The nanobody covered a helical surface of the relaxase/mobilization nuclease domain protein from Holdemanella, where exposed aromatic side chains lay among lysines and arginines. All structures and outcomes described here were computed, and none was measured.

The target sequence, possibly a single domain of the protein, was: MDDLLDKHMNGLLDQRKYLYSRSYKEKDLIAKAKLFKEAKALTPDIKVLRSQIKSLDYIRKRSSKYREYNKQLEQKRNLDKQRA

The starting nanobody (VHH) was: QVQLVESGGGSVQAGGSLRLSCAASGQTDDINAVGWFRQAPGKEREGVAALFRVIGKTYYADSVKGRFTVSLDNAKNTVYLQMNSLKPEDTALYYCAAGDNLPEEPFDLEGYDYWGQGTQVTVSA

Co-folded model of the target and the binder:
Amino acid sequence: MDDLLDKHMNGLLDQRKYLYSRSYKEKDLIAKAKLFKEAKALTPDIKVLRSQIKSLDYIRKRSSKYREYNKQLEQKRNLDKQRA
Amino acid sequence: QVQLVESGGGSVQAGGSLRLSCAASGQTDDINAVGWFRQAPGKEREGVAALFRVIGKTYYADSVKGRFTVSLDNAKNTVYLQMNSLKPEDTALYYCAAGDNLPEEPFDLEGYDYWGQGTQVTVSA
Repeated sequence: MDDLLDKHMNGLLDQRKYLYSRSYKEKDLIAKAKLFKEAKALTPDIKVLRSQIKSLDYIRKRSSKYREYNKQLEQKRNLDKQRA
Repeated sequence: QVQLVESGGGSVQAGGSLRLSCAASGQTDDINAVGWFRQAPGKEREGVAALFRVIGKTYYADSVKGRFTVSLDNAKNTVYLQMNSLKPEDTALYYCAAGDNLPEEPFDLEGYDYWGQGTQVTVSA
């Protein structure tokens, strides 16, 4: 899931960069304005994806910490078993 | 939402140097354009330097080329303007600006969404 969101966001980032780069090189003012508008139109989607990725990263960090804590508890139980 | 706070202004003798800082806070990951503008008393606000992160390009007003350098420290979310060989004509209130998108022209004021309060630079003859 996270890899798919990252891939999608990076695709939009690359597309926006391409559109901006073309717009600054474009000599036809109508075509330039169209490219610029298309590039700007990607920004809301990028912002949503960035927010989603940040939320998932936060959840994963909490889950990782919980899994590590459970590992430590299981190791302690196994050590207690060996001593018994 | 982005907040910009300039610092580093002051008084200096002609030929001197200053470095302005612009600290950005808030949702700074989506900032694609940053710029420095200035306004002298009785004059219109004018562009000084711009940095377009998304395409990796910098722009300077002709009056400051070779003397001023704009740079960005992504880790600190801070934009710098290094001003060397300062002249009395550089005396102005300096503003930091940022945009979610690139302006159509580097110094188009309407293309920048967020503005700082400004920091005063005074250069004595």

Residues were numbered sequentially along each chain, not by an antibody scheme. In the starting model, binder CDR1 faced basic residues: D29 and D30 formed salt bridges with target K54 and R50, respectively, and N32 hydrogen-bonded to target R16. CDR2 lay across target K17, Y20, S21 and Y24, while CDR3 extended over target Y20, Y24, F36, K40, T43 and K47. Each step made one substitution in the best design so far, termed the reference, and was compared with it.

E104I, in CDR3, left predicted binding about the same. The glutamate had rested against target F36, and the isoleucine also reached target K32 and A33, while binder E105 gained a salt bridge with target K32. These additional contacts brought no net advantage, and the starting design remained the reference.

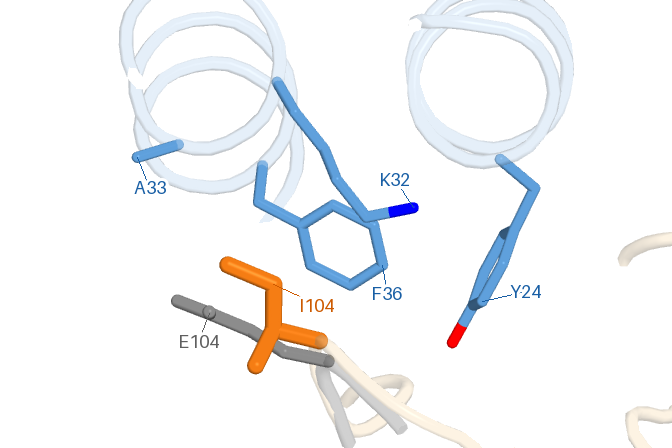
E104I beside target Y24, K32, A33 and F36, with the old side chain in gray, the new one in orange and target residues in blue. Only one of the repeated predictions is pictured each time, with dashes for its possible hydrogen bonds; the discussion ignores those that don't recur across predictions.

F52L, in CDR2, improved the modelled interface. Leucine kept the contact that phenylalanine had made with target Y24, and binder Y59 and P106 now met that tyrosine as well. The smaller side chain may have allowed its neighbours to close around the ring. This design became the reference.

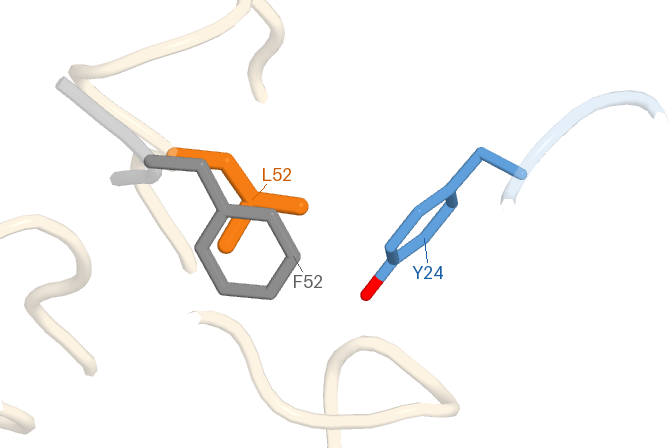
F52L and target Y24.

With N32K, in CDR1, the design ranked far lower. The asparagine had hydrogen-bonded to target R16, whereas the lysine variant could not be placed on the target with confidence. A longer, positively charged side chain next to an arginine was a plausible cause, and N32 was retained.

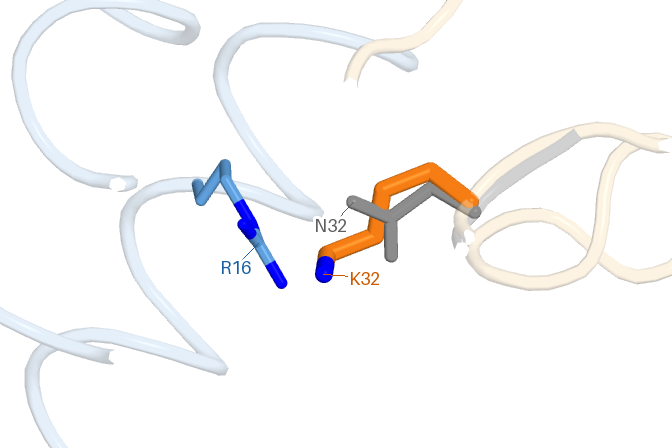
N32K near target R16, with the variant superposed on the earlier design's pose.

E104T made no appreciable difference to computed binding. Threonine lay against target F36, as glutamate had, which suggested that the negative charge contributed little there despite the many lysines on the target. The reference was unchanged.

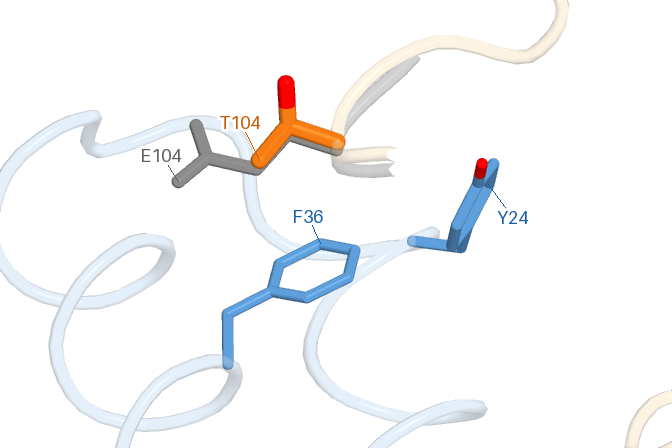
E104T with target Y24 and F36.

After P103W, in CDR3, predicted binding was much weaker. The proline had formed a backbone hydrogen bond with target Y24, and no reliable binding arrangement emerged with tryptophan. Because proline restricts the backbone, it may have held the loop in shape for that bond, although the bulk of tryptophan could equally have been responsible. The substitution was discarded.

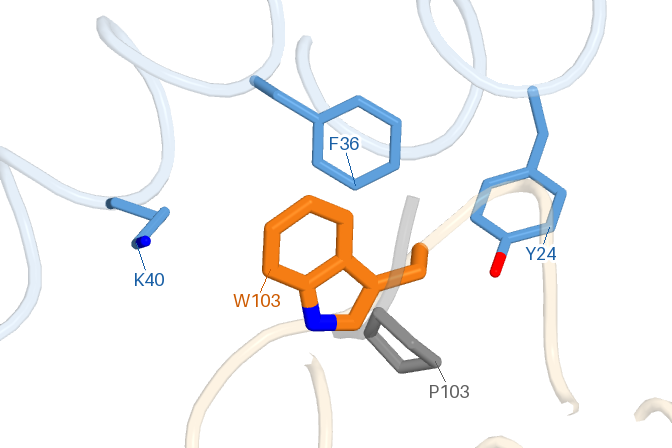
P103W overlaid on the earlier design's pose, with target Y24, F36 and K40.

The CDR2 variant V54W was predicted to bind worse. Valine had touched target K17 and Y20; tryptophan kept Y20 but exchanged K17 for target R16. Although an indole can pair favorably with arginine, it apparently suited this site less well than the compact valine, which was kept.

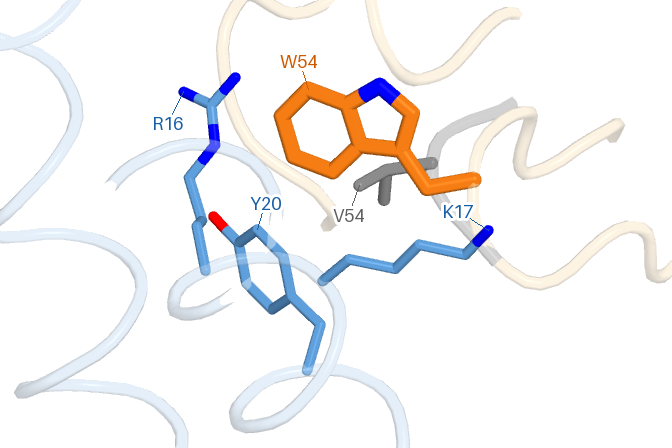
V54W among target R16, K17 and Y20.

Computed binding went down sharply with I55S, at the adjacent CDR2 position. Isoleucine had spanned target Y20, S21 and Y24, and the serine variant had no dependable position on the target. A small polar side chain presumably could not replace the nonpolar surface that had covered the tyrosines. The reference kept I55.

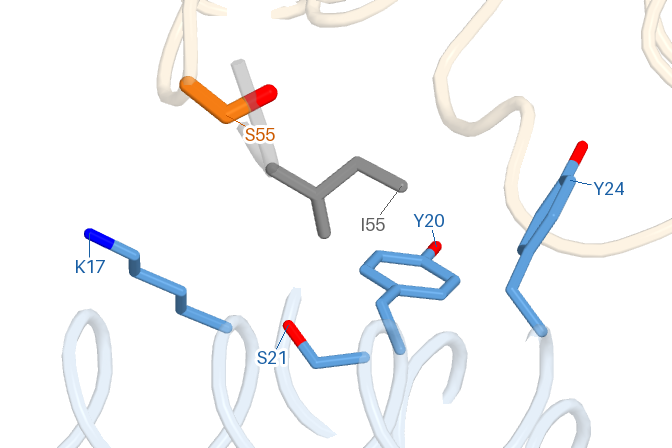
I55S placed on the earlier design's pose, alongside target K17, Y20, S21 and Y24.

I55V ranked lower than the reference and was set aside. Valine preserved the contacts with target Y20 and S21 but no longer reached target Y24, and binder Y59 also lost touch with that residue. Together with the serine result, this suggested that the position needed both the nonpolar character and the length of isoleucine.

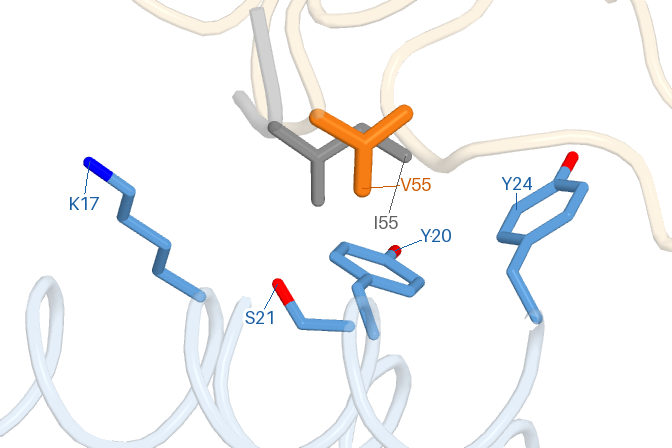
I55V with target K17, Y20, S21 and Y24.

E104Y gave stronger predicted binding. Where glutamate had met only target F36, tyrosine lay against target K32, A33 and F36. Isoleucine had reached the same residues without benefit, so the advantage probably came from how a broad aromatic ring fitted against the phenylalanine and the aliphatic part of the lysine. The new reference carried F52L and E104Y.

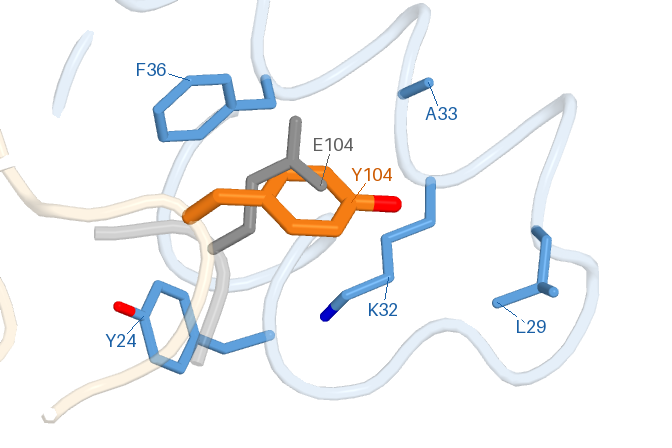
E104Y with target Y24, L29, K32, A33 and F36.

The modelled interface deteriorated greatly with V54Y. In this reference the valine touched target K17 alone. Tyrosine gave up that contact, hydrogen-bonded to target R16 and leaned on target Y20, while binder I55 lost Y20 and binder Y59 lost target Y24. As with tryptophan, a large ring seemed a poor fit, and here the new hydrogen bond evidently did not offset the disturbed packing nearby. V54 stayed in place.

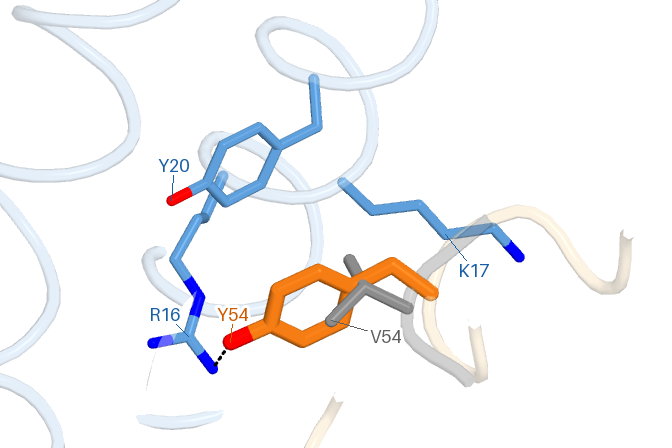
V54Y beside target R16, K17 and Y20.

Y104S weakened predicted binding. Serine still touched target F36 but fell short of target K32 and A33, although binder V54 regained contact with target Y20. Serine shares a hydroxyl group with tyrosine but lacks its ring and reach, consistent with a role for the aromatic surface. The tyrosine was retained.

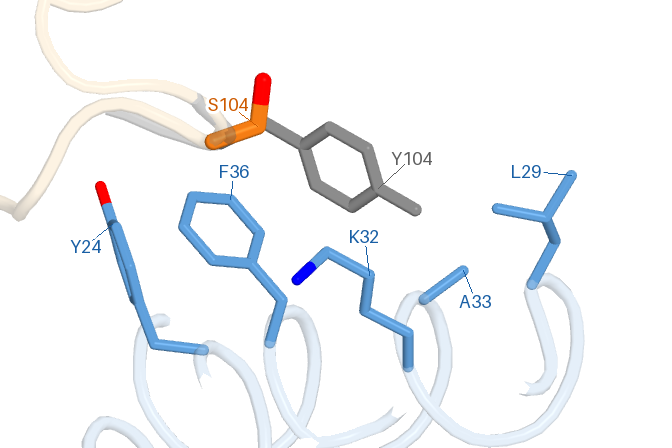
Y104S with target Y24, L29, K32, A33 and F36.

The design bearing L102R, in CDR3, was predicted to bind far worse. Leucine had nestled against target Y20 and Y24, with its backbone hydrogen-bonded to Y20; with arginine, the arrangement of the complex became uncertain. Placing a long, charged group in an aromatic patch on an already basic surface was probably costly. The substitution was not carried forward.

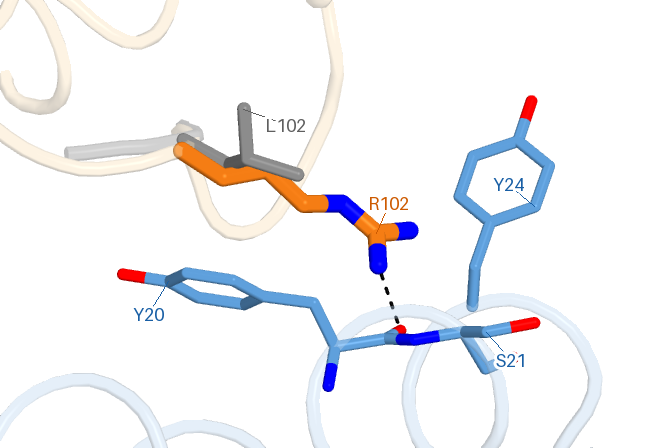
L102R superposed on the earlier design's pose, with target Y20, S21 and Y24.

Computed binding went up with V34F, in CDR1. Neither valine nor phenylalanine made a persistent contact with the target, so the contacts did not explain the gain. An effect on packing within the nanobody, and thereby on its loops, was possible but unproven. V34F joined F52L and E104Y in the reference.

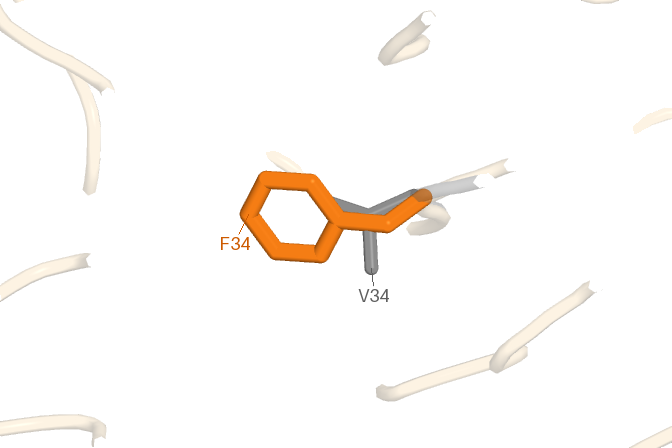
V34F, with no target residue near enough to be drawn.

Y104V ranked lower. Valine stayed against target F36 and formed a backbone hydrogen bond with target Y24, but the contacts with target K32 and A33 disappeared. A short nonpolar side chain thus appeared unable to stand in for the ring, much like the short polar serine, and the reference kept Y104.

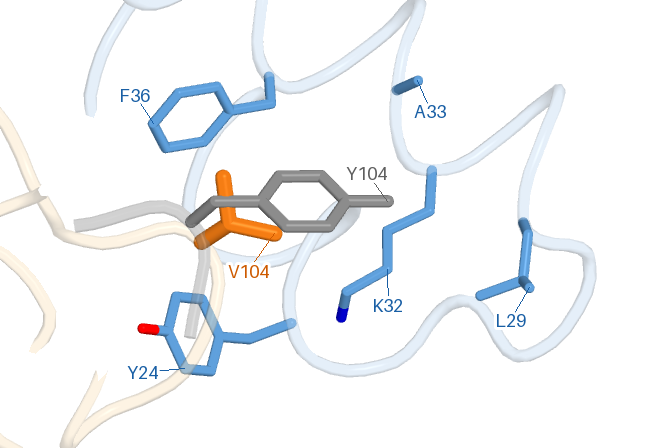
Y104V with target Y24, L29, K32, A33 and F36.

With N101D, in CDR3, the modelled interface deteriorated. Aspartate preserved the hydrogen bonds to target Y20 and T43 and still rested on T43, but its other packing contact shifted from target K40 to Y20. Binder L102 lost its backbone hydrogen bond to Y20, and binder D100 no longer lay closely against target K47. Although an acid might have seemed suited to this basic surface, it formed no salt bridge and appeared to unsettle the loop. N101 was retained.

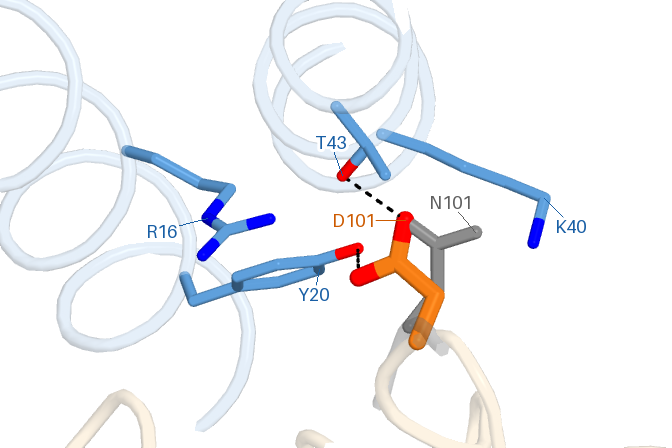
N101D among target R16, Y20, K40 and T43.

Predicted binding was much weaker after L52W. Tryptophan still touched target Y24, but binder Y59 and P106 both lost that contact, and binder Y104 lost target A33; binder D30 gained packing against target R50. This reversed the changes around Y24 seen with F52L, supporting the inference that an aromatic ring at position 52 crowded out its neighbours. Leucine remained in the reference.

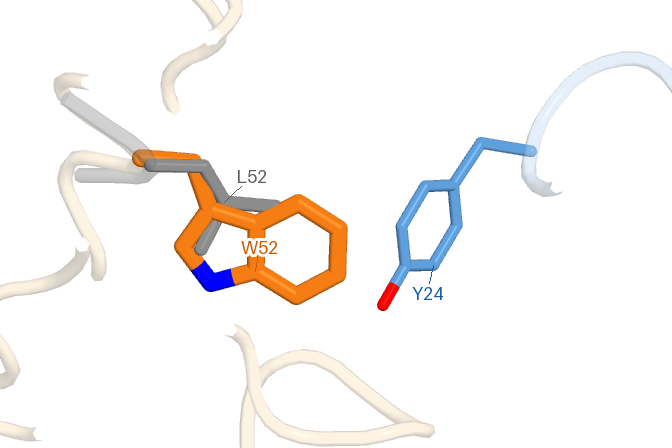
L52W and target Y24.

D100T, in CDR3, caused computed binding to go down steeply. The aspartate had lain against target K47 and formed a salt bridge with it, whereas the threonine variant could not be positioned reliably. Loss of the charge pair was the simplest explanation, though a branched side chain might also have altered the loop. The substitution was rejected.

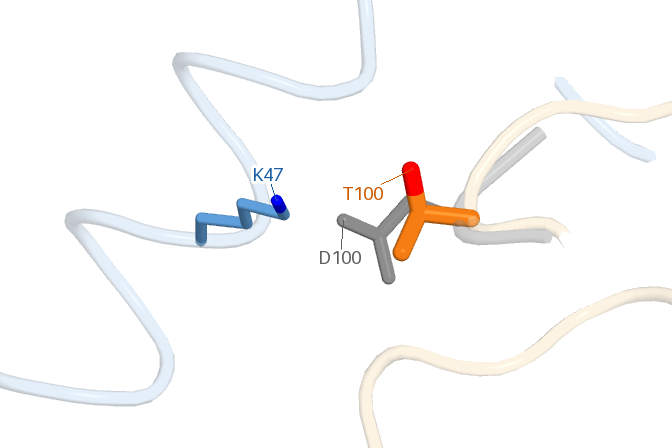
D100T laid over the earlier design's pose, beside target K47.

The best design overall combined V34F, F52L and E104Y. It ranked far higher than the starting nanobody, and its interface was predicted with moderate confidence.

Its sequence was: QVQLVESGGGSVQAGGSLRLSCAASGQTDDINAFGWFRQAPGKEREGVAALLRVIGKTYYADSVKGRFTVSLDNAKNTVYLQMNSLKPEDTALYYCAAGDNLPYEPFDLEGYDYWGQGTQVTVSA

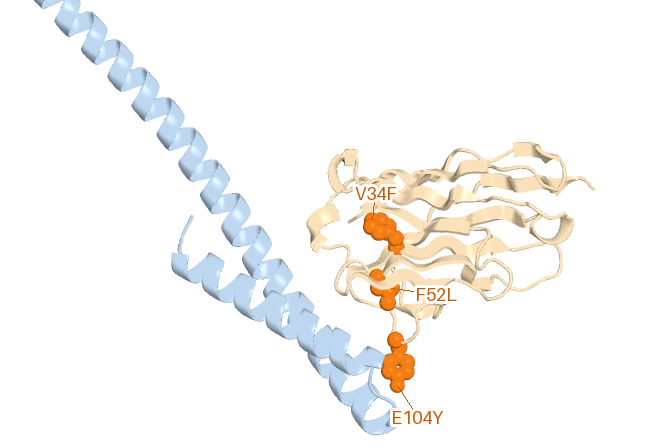
The whole final complex, with the target in pale blue, the binder in pale orange and the side chains that differ from the start as orange spheres.

Taken together, the predictions favored a binder that enclosed target Y20 and Y24 with aliphatic side chains of fitting size. Binder L52, I55 and L102 filled this role, joined at Y24 by Y59 and P106, while P103 supplied a backbone hydrogen bond and a compact V54 sat against target K17. At binder position 104, tyrosine was the preferred cover for target K32, A33 and F36. Phenylalanine was favored over valine at binder position 34, without a steady target contact.

Around this core, the predictions favored specific polar partners: an acid at binder position 100 for target K47, and neutral amides at position 32 for target R16 and at position 101 for target Y20 and T43. Binder D30 paired with target R50 but was never varied. The changes to avoid, according to the models, were aromatic rings at binder positions 52, 54 and 103, shorter side chains at 55 and 104, positive charges at 32 and 102, an acid at 101, and removal of the acid at 100.